Shaping a minibinder against a WSC-domain-containing protein

A tryptophan sits among charged side chains on one face of this target, a WSC-domain-containing protein from Pleosporomycetidae. Short strands and their neighbouring loops surround it with arginines, lysines, acidic residues and a tyrosine. The binder is a helical minibinder of 63 residues. Every structure and every gain or loss described here comes from a prediction, and none has been measured at the bench.

The target sequence: MSTATTSSKATGPTALPTVSSYTHKGCYNETLGRTFAASSLTNNTGMTVEMCATYCTSYAWFGVEAGTQCYCGPYPRPGSGLVPAQNDCKTLCVGDKSEYCGATNKLNAYFSSDPDKVSKDPASPSQVGVYTYMGCIMDSPRLLSNKILASDSMSIETCIDLADAAGYQYAGLEYGRECWVGNSLLNPTSSAPASACNIPCKGSVGELCGAASRLSLYRRAPTVN

The starting binder: MEEVYEELKFYVEDFDGMDDAEAKEVLRYFFDKNDLSDEEMDEIAEKFGGRVGELVNEVKEEQ

Each mutant carries one swap in the binder and is compared with the incumbent, the best design up to that point. The starting design is the first incumbent, and the prediction cannot place it on the target with any certainty.

What does D32S do in the binder's second helix? It is predicted to be harmless, ranking about level with the start. Serine removes a negative charge and keeps a small polar group, but neither version has a reliable position on the target, so there are no contacts to compare. The incumbent stays.

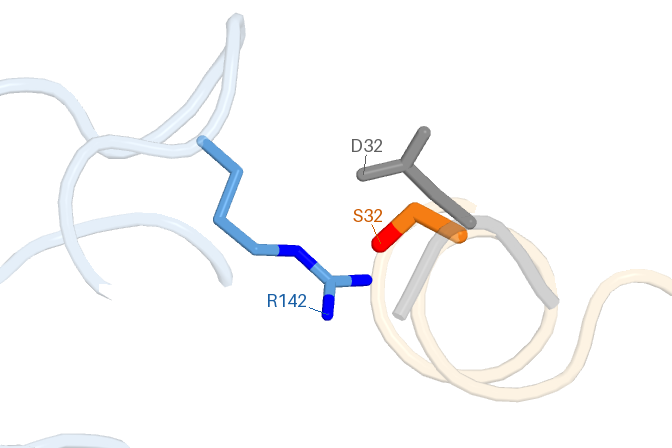
The D32S swap near target R142, with the old side chain in gray, the new one in orange and the target's residues in blue. The close-ups each come from a single predicted structure, whose polar contacts are dashed; the description keeps to bonds found in a majority of the models.

How does M18N fare, in the loop after the first helix? It ranks lower. A flexible, greasy methionine becomes a short polar amide. The binder is unplaced both before and after, so the interface offers no explanation, and M18 is kept.

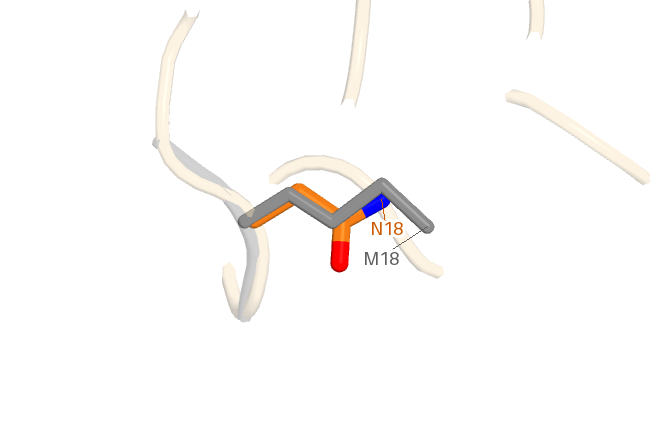
The M18N swap, with the old binder laid onto the new pose and no target residue close enough to draw.

What about valine at position 32, in D32V? This mutant comes out behind in the prediction, again without a settled docking. Serine was tolerated here, so losing the charge is unlikely to be the whole cause. Valine's nonpolar, branched side chain may suit the spot less well, though that is only a guess.

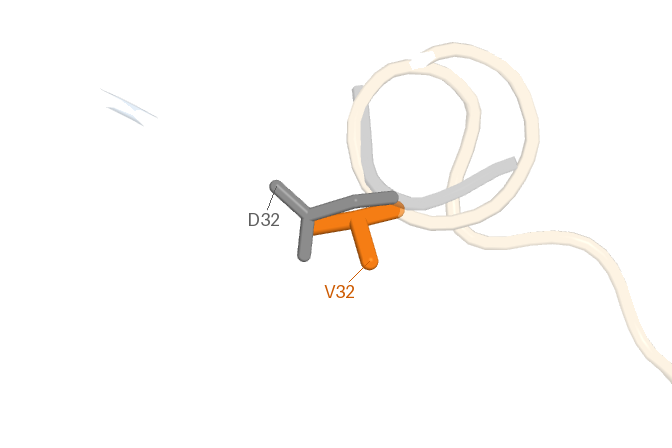
The D32V swap, with the old binder laid onto the new pose and no target residue near enough to show.

What happens when E7R reverses a charge in the first helix? The swap is predicted to be harmful. A long positive side chain replaces an acidic one, and the binder still finds no dependable place to sit. No contact accounts for the drop, and E7 remains.

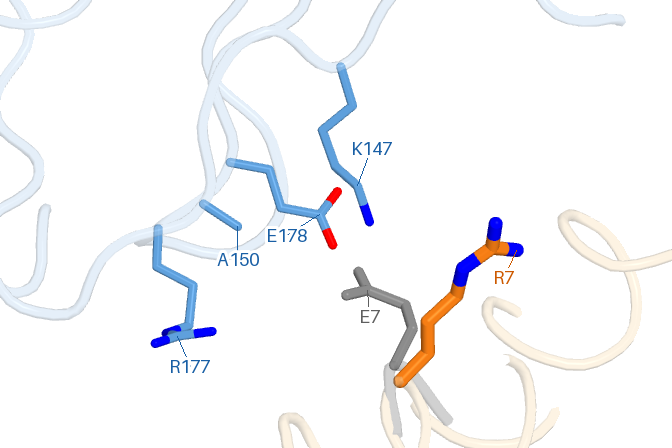
The E7R swap with target K147, A150, R177 and E178.

How does D35F, in the loop after the second helix, compare? It ranks below the incumbent. Trading a small acid for a large aromatic ring offers more nonpolar surface, but it does not anchor the binder anywhere. The aspartate is retained.

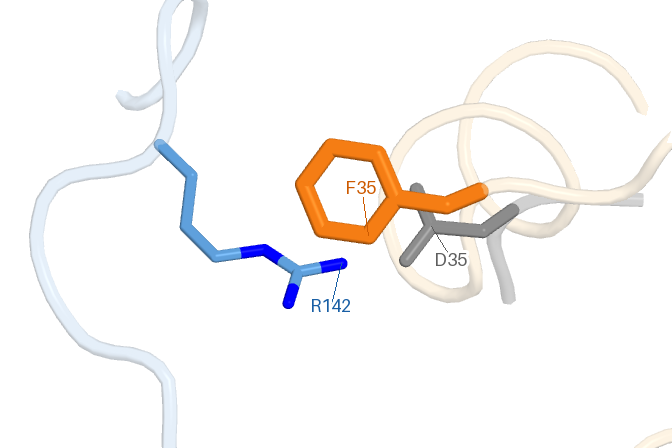
The D35F swap with target R142.

What comes of Y29Q in the second helix? The mutant falls behind in the prediction. Glutamine can still form hydrogen bonds but lacks the flat ring of tyrosine. With both placements uncertain, the loss cannot be traced to any target residue, and the starting design remains the incumbent.

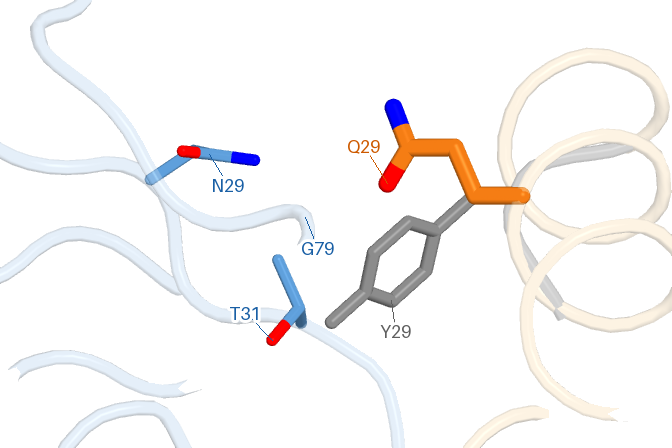
The binder's Y29Q swap, with the old binder laid onto the new pose, beside the target's N29, T31 and G79.

What is the effect of F10E in the first helix? It comes out ahead in the prediction and becomes the incumbent. With phenylalanine the binder had no definite position. With glutamate it docks, and E10 forms a salt bridge with target R177. The likely reason is that a polar group able to pair with the arginine suits this charged patch better than a purely nonpolar ring.

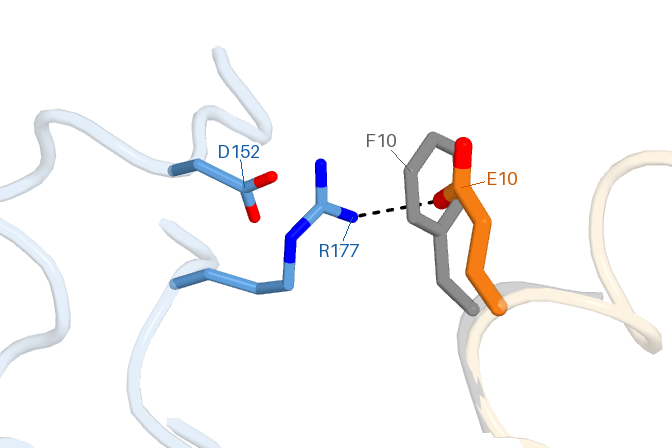
The F10E swap with target D152 and R177.

How does Y29N do on this background? It ranks lower. In the incumbent, the binder's Y29 lies against target E174, Y175, E178, A212 and S213 and makes a hydrogen bond to E178. With asparagine, the binder's placement becomes uncertain again. The short amide probably cannot cover the same surface or reach as far, so the tyrosine stays.

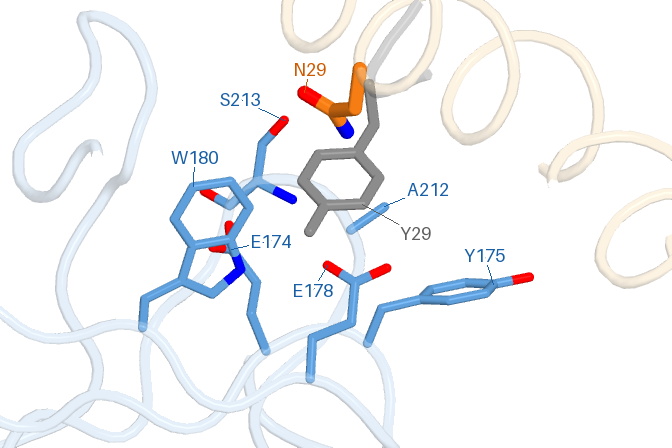
The Y29N mutant laid onto the earlier design's pose, with target E174, Y175, E178, W180, A212 and S213.

What follows from changing position 10 again, with E10H? The swap is predicted to be helpful, and it is carried forward. The glutamate's salt bridge is gone, but histidine rests against target R177 and forms hydrogen bonds with both it and target D152. Nearby, the binder's E7 moves its salt bridge from target K147 to R177, and the binder's Y11 also comes to lie against R177. Binder E13 ends up near D152, a pairing of like charges.

Histidine can both donate and accept hydrogen bonds, which plausibly suits a spot between an acid and a base. Phenylalanine could do neither, and glutamate complemented only the arginine.

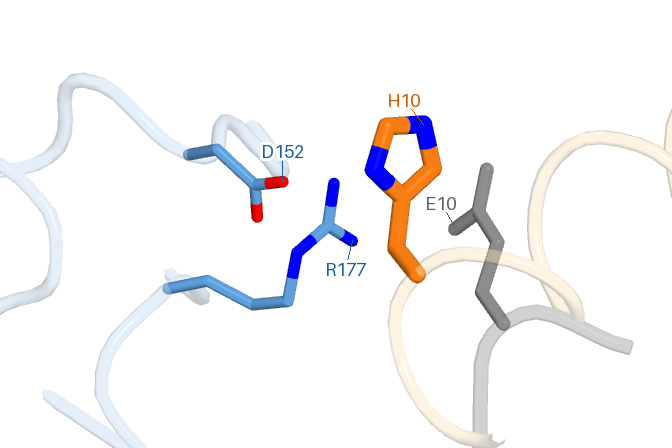
The E10H swap with target D152 and R177.

Where does K33I, in the second helix, rank? It ranks higher and takes over as the incumbent. The lysine already touched target W180, and isoleucine keeps that contact while also meeting target R142. A compact hydrophobic side chain is a natural partner for a tryptophan ring, and removing a positive charge near an arginine may help too. The gain comes even though binder H10 loses its hydrogen bond to D152 and binder Y11 slips away from R177.

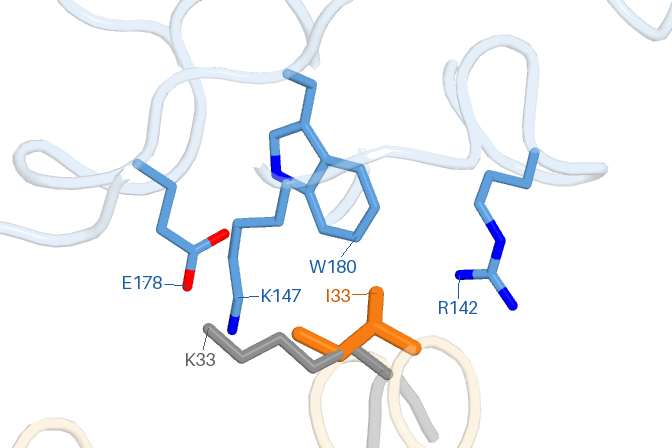
The K33I swap with target R142, K147, E178 and W180.

What does isoleucine do in the first helix, in D14I? This mutant comes out far behind in the prediction. The binder's D14 forms a hydrogen bond with target Y175 and a salt bridge with target K202. Isoleucine can make neither, and the docking is no longer reliable. The aspartate appears to be an anchor at this end of the interface, and it is kept.

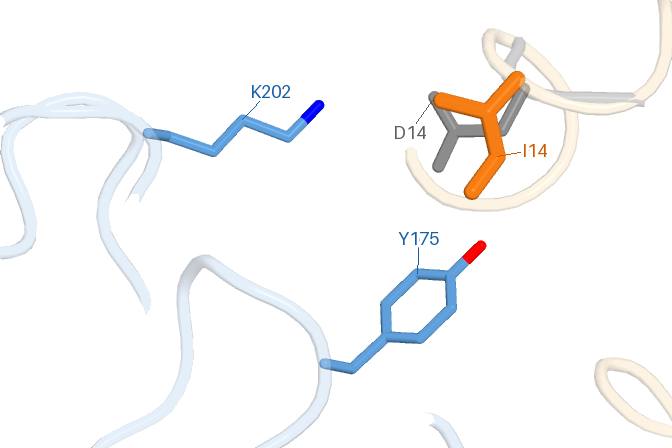
The D14I mutant laid onto the earlier design's pose, with target Y175 and K202.

How does Y29N fare now that H10 and I33 are in place? It ranks much lower than the incumbent. As before, the tyrosine's broad contact with the target and its hydrogen bond to E178 give way to an uncertain placement. The changes at positions 10 and 33 do not make up for the missing ring.

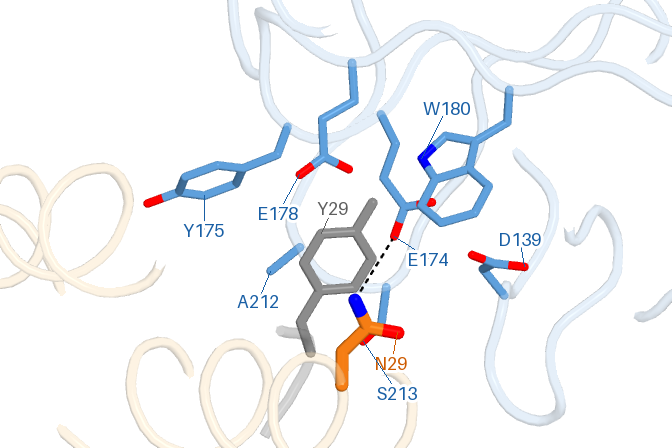
The Y29N swap with target D139, E174, Y175, E178, W180, A212 and S213.

And what about arginine at the same position, in Y29R? It is predicted to be very harmful. A positive charge might seem a good match for target E174 and E178, yet the binder loses its defined position along with the tyrosine's contacts. Shape seems to matter more than charge here, with a long, flexible chain making a poor substitute for a compact ring. The incumbent is unchanged.

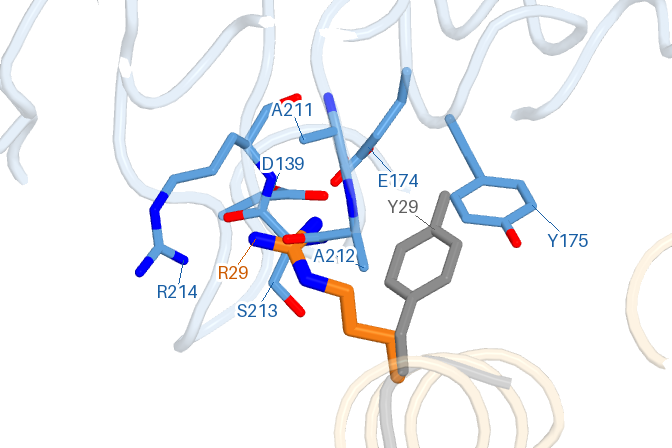
The Y29R mutant laid onto the earlier design's pose, with target D139, E174, Y175, A211, A212, S213 and R214.

What is the result of Y11L in the first helix? The mutant ranks far lower. The binder's Y11 leans on target Y175 and forms a hydrogen bond with target E178, whereas the leucine version cannot be placed with confidence. Hydrophobic bulk alone seems insufficient. Since ring and hydroxyl are removed together, this mutant cannot tell which matters more. Y11 stays.

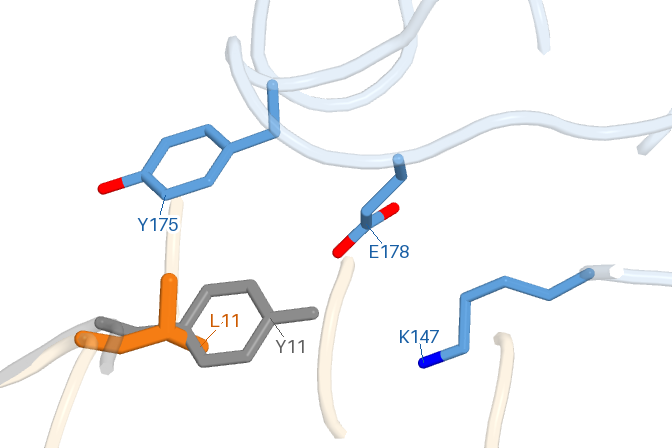
The Y11L mutant laid onto the earlier design's pose, with target K147, Y175 and E178.

How does histidine do at position 29, in Y29H? It comes out ahead in the prediction and becomes the incumbent. The smaller ring gives up the tyrosine's contact with target Y175 but still sits against E174, E178 and A212. It keeps the hydrogen bond to E178 and adds hydrogen bonding to target S213, including its backbone. Elsewhere, binder H10 regains its bond to D152, binder Y11 returns to R177, and binder D35 forms a salt bridge with target R142.

Glutamine, asparagine and arginine each ranked below tyrosine, so a reasonable inference is that this position favors a flat ring that can form hydrogen bonds. Histidine's smaller size may also let the rest of the binder seat more closely.

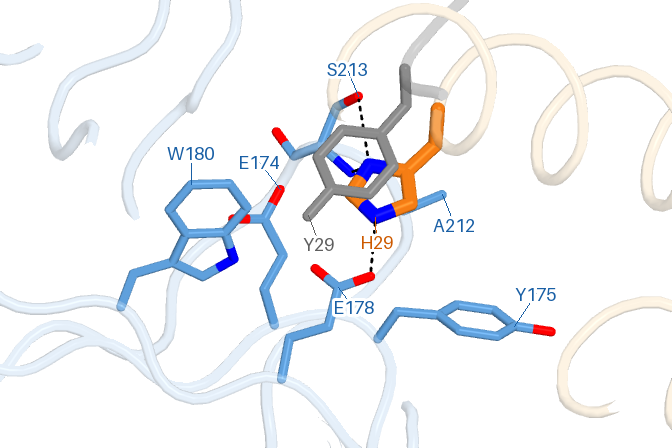
The Y29H swap with target E174, Y175, E178, W180, A212 and S213.

What does E13V change in the first helix? It is predicted to be harmless, ranking about the same. The binder's E13 sits near the like charge of target D152, while valine makes no consistent contact with the target. Removing the apparent repulsion brings no clear gain, which suggests that it costs little. The incumbent keeps E13.

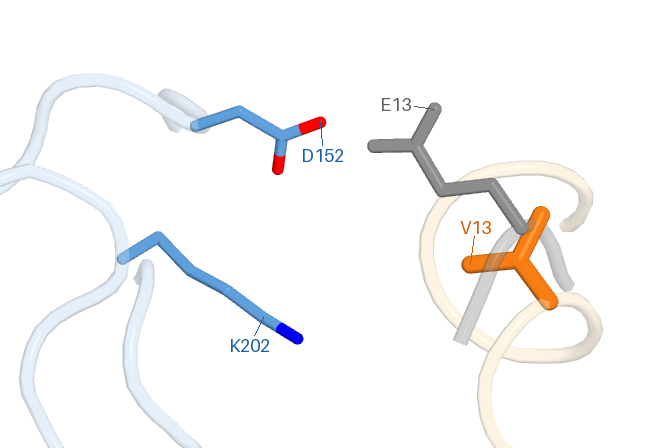
The E13V swap with target D152 and K202.

The best design overall is F10H/Y29H/K33I, which ranks far above the start and has a confidently predicted interface.

Its sequence: MEEVYEELKHYVEDFDGMDDAEAKEVLRHFFDINDLSDEEMDEIAEKFGGRVGELVNEVKEEQ

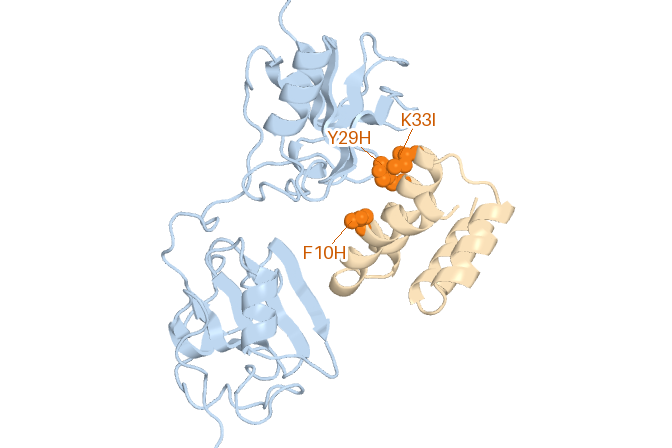
The whole final complex, with the target in pale blue, the binder in pale orange and the side chains that differ from the start as orange spheres.

For this target, the predictions favor a mostly polar interface carried by two helices. On the binder's first helix, they favor histidine at 10 between target D152 and R177, tyrosine at 11 against Y175 and bonded to E178, and aspartate at 14 for Y175 and K202. On the second, they favor a hydrogen-bonding ring at 29 for E178 and S213, with histidine the best of those tried, and a hydrophobic side chain such as isoleucine at 33 against W180.

Around that core, the final model has binder E7 paired with target R177, binder D32 and D35 paired with target R142, and binder V26 against target Y175. These roles are less certain, because V26 was never changed and the acids were changed only before the binder had a settled position. Position 13 appears tolerant. The predictions argue against a purely nonpolar side chain at 10, 11 or 14, and against replacing the ring at 29 with an amide or an arginine.